The binder covers a stretch of a bacterial muramidase where loops carrying acidic and aromatic side chains meet a short, polar helix. The design is a minibinder of 69 residues.

Target sequence: MAINTVIDLSHHNASPNFVQAAAGGITGVLHKATEGLDYVDPEYAVRRGPAQAAGLMWGAYHFGTGDDPVAQADHFLQTIGPDNAGMLLVLDFEENPNNSSMTLDQARAFVSRIQDQAGRWPGLYSGNYIKQLLGDQKDPVLALCWFWLAQYGSTAVVPPNWSGWTLWQYTDGVNGPQPHTAPGIGPCDRDQYFGEADALRVFWLNGGA

Starting binder sequence: LEFLKLFDEKQQKIFFEKLNKRLKNKRKIIFFDIFLIDKKGELMKIEISREKSDEGVKIDFLLEPYRPR

All structures and outcomes here reflect a computer model's reading of the interface, and none is a laboratory measurement.

At the start, the binder's first two strands meet target N128 through hydrogen bonds from D33 and the backbones of F32 and I48. Binder F35, L43 and Y66 rest against target P97, while binder R27, K45 and R69 form salt bridges with target D136, E94 and D189, respectively. Each variant is built on the reference, the best design so far, and compared with it.

The binder bearing E47R is predicted to hold the target less well than the reference. On the second strand, E47 only grazes target N128 and Y152, and arginine adds just a brush with A150. Binder R69 gains salt bridges with target D8 and D92, so the contacts offer no clear reason for the decline.

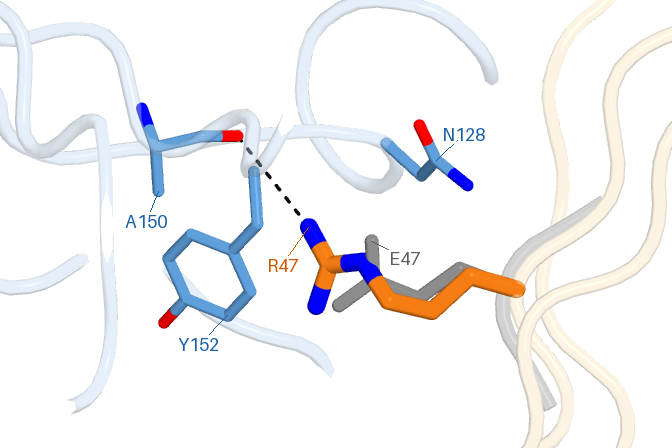
Binder mutation E47R near target N128, A150 and Y152, with the old side chain in gray, the new one in orange and target residues in blue. Each close-up shows one of several predicted models, with close polar atoms joined by dashes; the text goes by what most predictions agree on, which may be fewer bonds.

D33T sends predicted binding sharply down. On the first strand, D33 hydrogen-bonds to target N128 but sits near the like charge of target E95. Threonine removes that charge, yet the variant cannot be placed reliably on the target. Its short, branched side chain may be unable to reproduce the hydrogen bond.

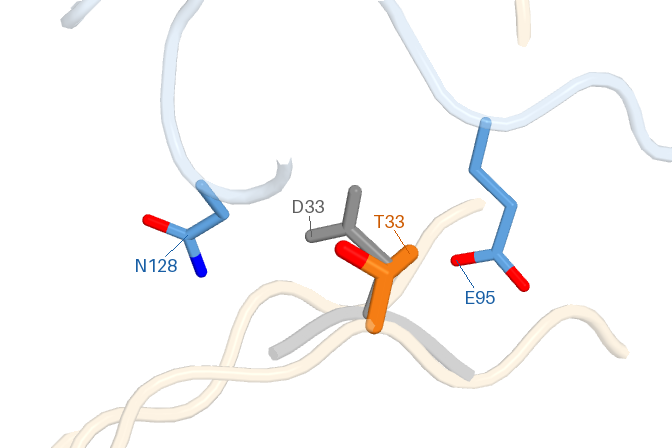
Binder mutation D33T beside target E95 and N128.

F32Y, compared with the reference, produces looser predicted binding. This first-strand position keeps its backbone hydrogen bond to target N128, and tyrosine adds contact with target Q132. The extra hydroxyl may be awkward to accommodate, although the contacts reveal no specific penalty.

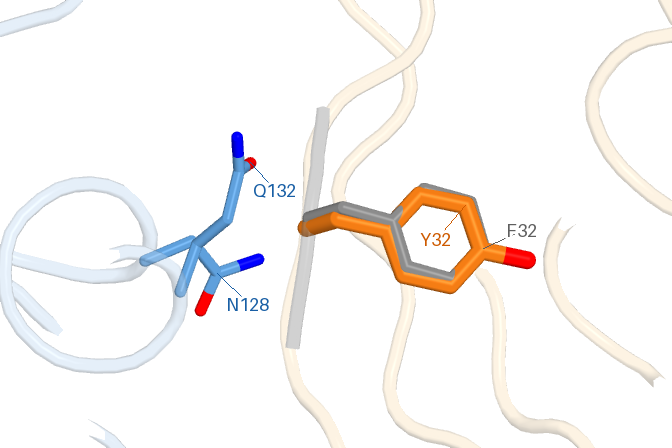
Binder mutation F32Y with target N128 and Q132.

The L62F mutation severely compromises predicted affinity. L62, on the third strand, nestles against target Y152 and N175, whereas the phenylalanine variant has no dependable bound arrangement. A rigid ring is probably a poor fit for the space that leucine fills.

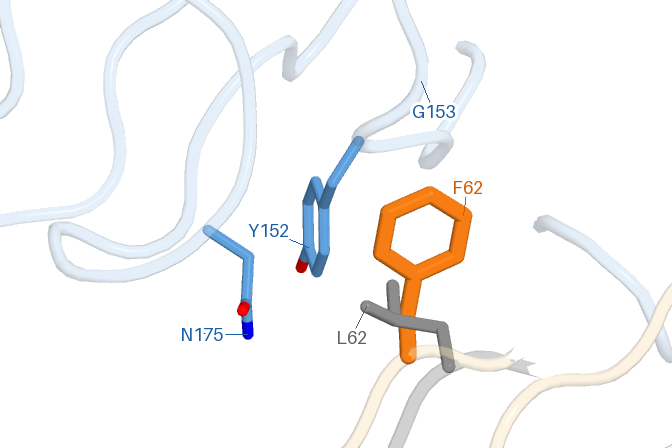
Binder mutation L62F near target Y152, G153 and N175.

Binding is next evaluated for K45E, L62F and E64Q together, which greatly hurt it in the model. Binder K45 loses its salt bridge with target E94, and the replacement glutamate finds no stable partner. F62 merely skims target Y152 and G153, while Q64 lies against Y152 and removes a negative charge near target D172. L62F is damaging alone, but each mutation's share here is unresolved.

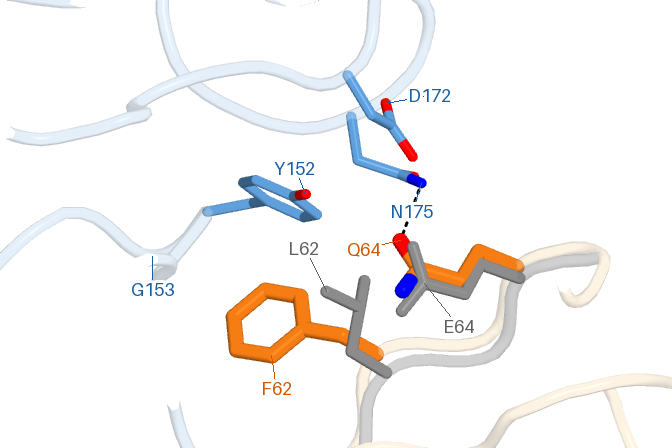
Binder mutations E64Q and L62F among target Y152, G153, D172 and N175.

With R69I, computed affinity falls far below that of the reference. The binder's C-terminal arginine makes a backbone hydrogen bond with target K32 and a salt bridge with target D189. Isoleucine cannot pair with a carboxylate, and the variant's placement becomes uncertain, suggesting that arginine helps anchor the tail.

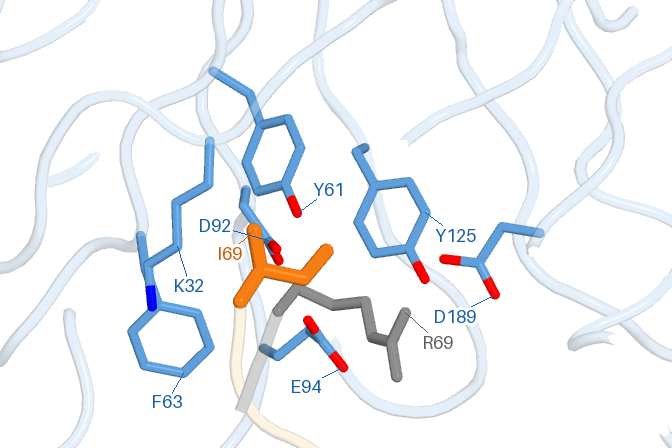
Binder mutation R69I, laid onto the earlier design's pose, with target residues including K32, E94 and D189.

The binder bearing E64Q alone is expected to hold the target better than the reference. On the third strand, E64 sits near the negative charge of target D172. Glutamine, similar in size but neutral, lightly touches target Y152, D172 and N175, and binder R69 gains a hydrogen bond to target Y125. Relief of repulsion is the likely benefit. This variant becomes the reference.

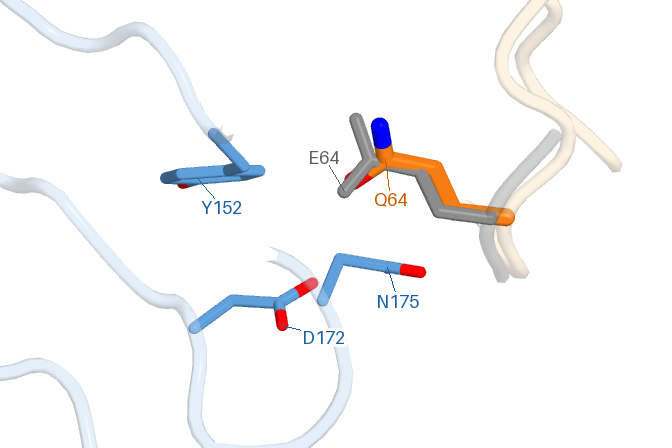
Binder mutation E64Q beside target Y152, D172 and N175.

E47D moves predicted binding down. Where glutamate only brushes target N128 and Y152, the shorter aspartate hydrogen-bonds to N128. However, binder I48 loses its backbone hydrogen bond to that residue, and binder K45 loses its salt bridge with target E94. The new bond may come at the expense of its neighbors on the strand.

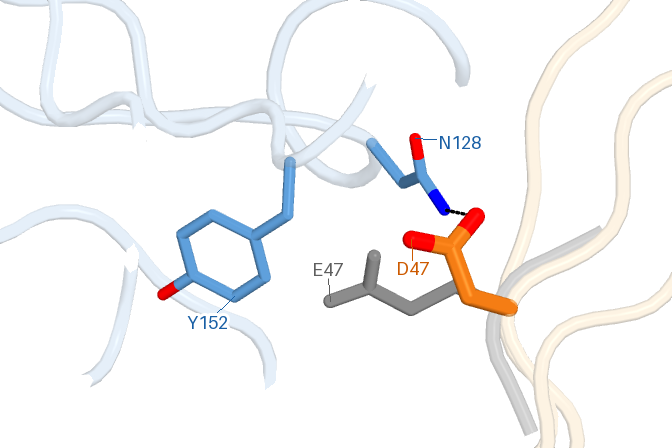
Binder mutation E47D with target N128 and Y152.

D33N produces roughly equivalent predicted binding. Asparagine keeps the hydrogen bond to target N128 and replaces the like-charge encounter with target E95 by another hydrogen bond. Meanwhile, binder R69 shifts from target K32, Y61 and D92 toward H11 and E35, which may offset the local gain. The reference is unchanged.

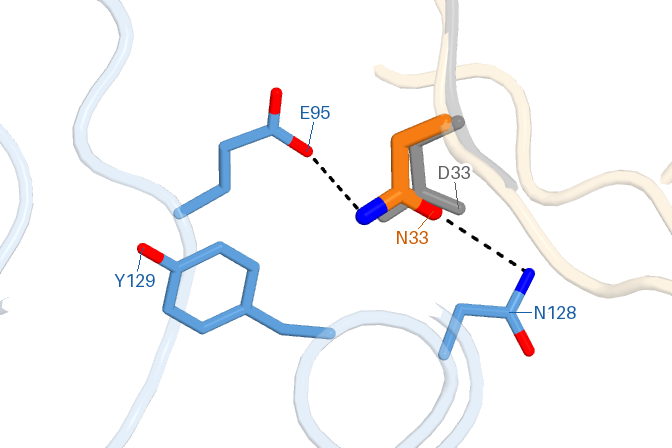
Binder mutation D33N among target E95, N128 and Y129.

The combination of R22E, D33N and I48V boosts predicted affinity. On the binder's second helix, R22 scarcely reaches target Q132, whereas glutamate hydrogen-bonds to it. N33 again bonds to target E95 and N128, and V48 preserves the backbone bond that isoleucine makes to N128. Since D33N alone changes little, the other mutations probably contribute, but their effects cannot be separated. All three are carried into the new reference.

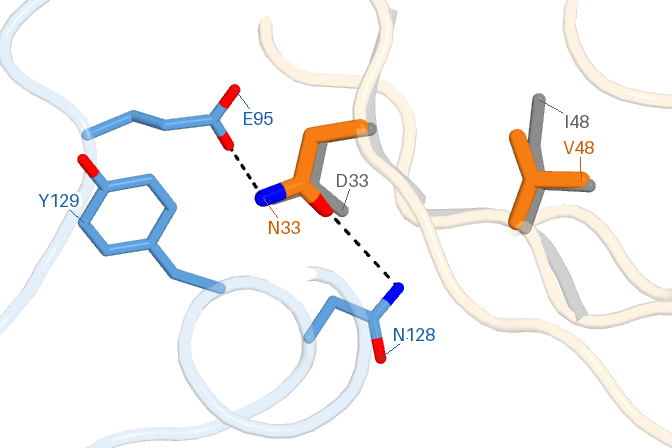
Binder mutations D33N and I48V near target E95, N128 and Y129.

Binding is evaluated for E47D in this new background, and the mutation is predicted to hurt it. Glutamate and aspartate both make only marginal contact with target N128, but binder E22 loses its hydrogen bond to target Q132. The effect seems indirect, perhaps arising from how the binder is seated.

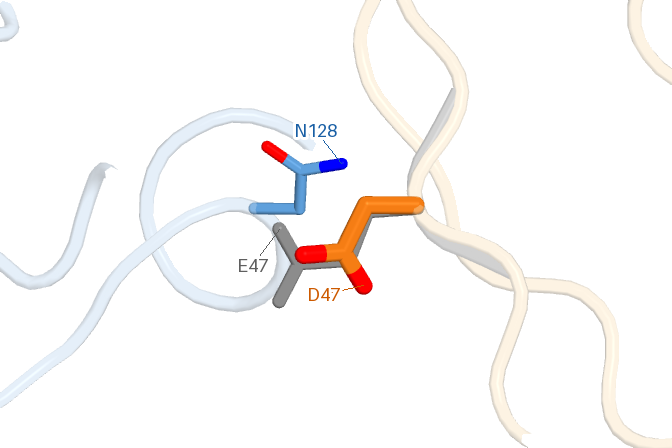
Binder mutation E47D next to target N128.

Consider L43I, which raises computed affinity relative to the reference. Leucine on the second strand rests against target P97, while isoleucine only grazes P97 and N98. In the tail, binder R67 gains contact with target H12, and R69 settles against target E35 with a salt bridge. Isoleucine's branching suits strands and may help position the binder, since local contact does not explain the gain. L43I is retained in the reference.

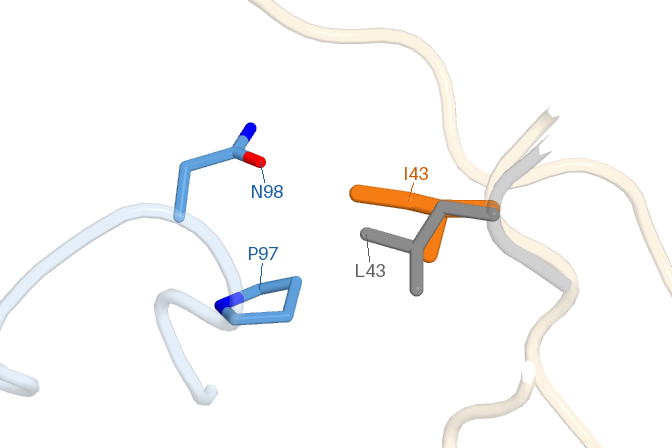
Binder mutation L43I beside target P97 and N98.

The binder bearing F32Y on this reference is predicted to hold the target far less well. Tyrosine again keeps the backbone bond to target N128 and presses against target Q132. However, the hydrogen bonds from binder E22 to Q132 and from binder N33 to N128 disappear, suggesting that the altered ring disturbs its surroundings.

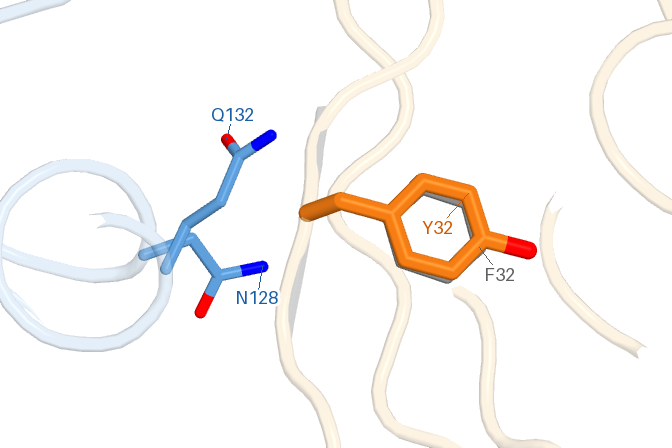
Binder mutation F32Y shown with target N128 and Q132.

The reversion N33D brings predicted binding down. Aspartate keeps the hydrogen bond to target N128 but gives up the bond and close fit with target E95, restoring the like-charge pairing. The binder's tail also loses contacts with target H11 and H12. Asparagine is thus favored in this background, although the earlier exchange is neutral.

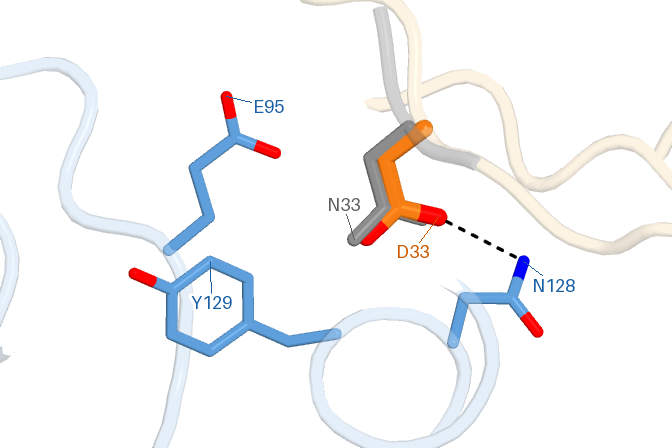
Binder mutation N33D among target E95, N128 and Y129.

F32I produces much looser predicted binding. The backbone bond to target N128 survives and isoleucine contacts target Q132, but binder E22, F31 and N33 lose interactions with target Q132, V157 and E95, respectively. Together with the tyrosine results, this suggests that phenylalanine's particular shape supports the neighboring contacts.

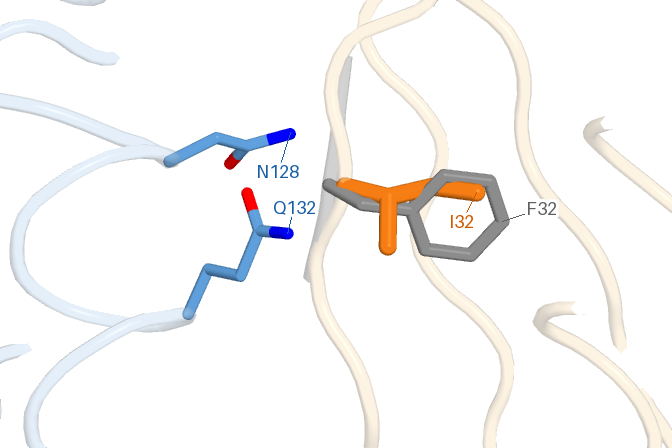
Binder mutation F32I with target N128 and Q132.

The L62T mutation compromises predicted affinity. Threonine stays against target N175 but loses leucine's contact with target Y152. Binder L63 gains a backbone hydrogen bond to N175, while binder E22 loses its bond to target Q132. Leucine appears well sized for this site, with threonine too small and phenylalanine too bulky.

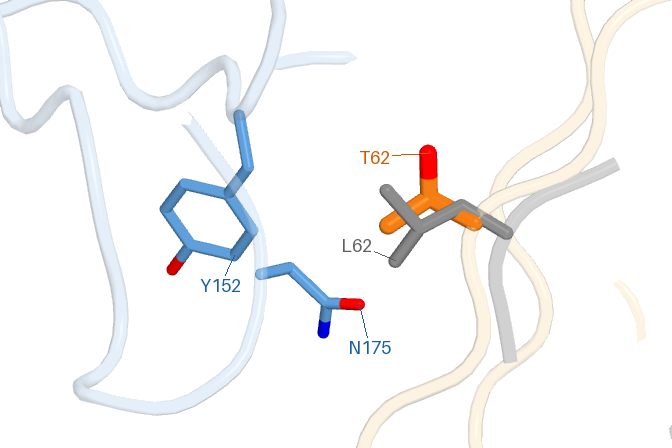
Binder mutation L62T beside target Y152 and N175.

Binding is evaluated for R69F, which hurts it in the model. Phenylalanine still lies against target E35 and Y39, and its backbone bonds to target H12, K32 and E35 where arginine's bonds to H11 and H12. The salt bridge with E35 is lost, as is the bond from binder E22 to target Q132. As with isoleucine, a nonpolar side chain seems a poor substitute for a positive charge here.

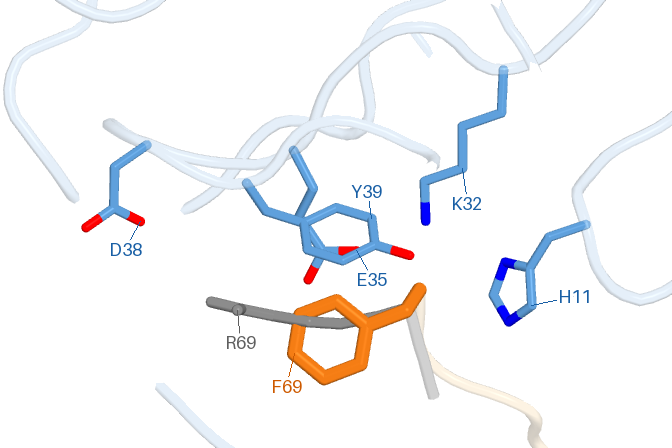
Binder mutation R69F among target H11, K32, E35, D38 and Y39.

The best design overall is the L43I variant, which carries R22E, D33N, L43I, I48V and E64Q. It is predicted to bind far better than the starting design, and its interface is modelled with confidence.

Final binder sequence: LEFLKLFDEKQQKIFFEKLNKELKNKRKIIFFNIFLIDKKGEIMKIEVSREKSDEGVKIDFLLQPYRPR

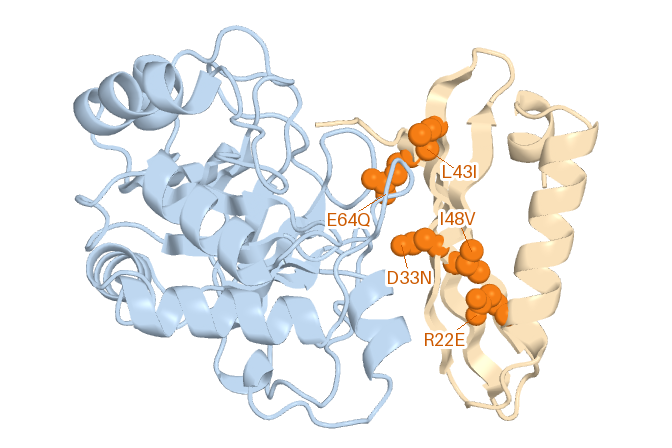
The whole final complex, with the target in pale blue, the binder in pale orange and side chains that differ from the start as orange spheres.

The predictions favor a binder organized around target N128, with backbone hydrogen bonds from binder positions 32 and 48 and an asparagine at 33 that also engages target E95. They favor phenylalanine at 32, leucine at 62 against target Y152 and N175, neutral glutamine at 64 near target D172, and arginine at 69, which pairs with target E35 in the best design. Glutamate at 47 and isoleucine at 43 are preferred despite little direct contact, whereas E22 and V48 are supported only as part of a combination.

The rest of the modelled interface uses aromatic binder residues, with F31 against target N128, K131 and V157, and F35 and Y66 against target P97. Binder R27 and K45 supply positive charges for target D136 and E94. None of these positions is varied alone, so their requirements are less certain.

The predictions disfavor acidic side chains beside target E95 and D172, threonine at binder position 33, tyrosine or isoleucine at 32, arginine or aspartate at 47, a much larger or smaller residue at 62, and a nonpolar one at 69. A new local contact is often not enough to improve predicted binding, particularly when the surrounding hydrogen bonds are lost.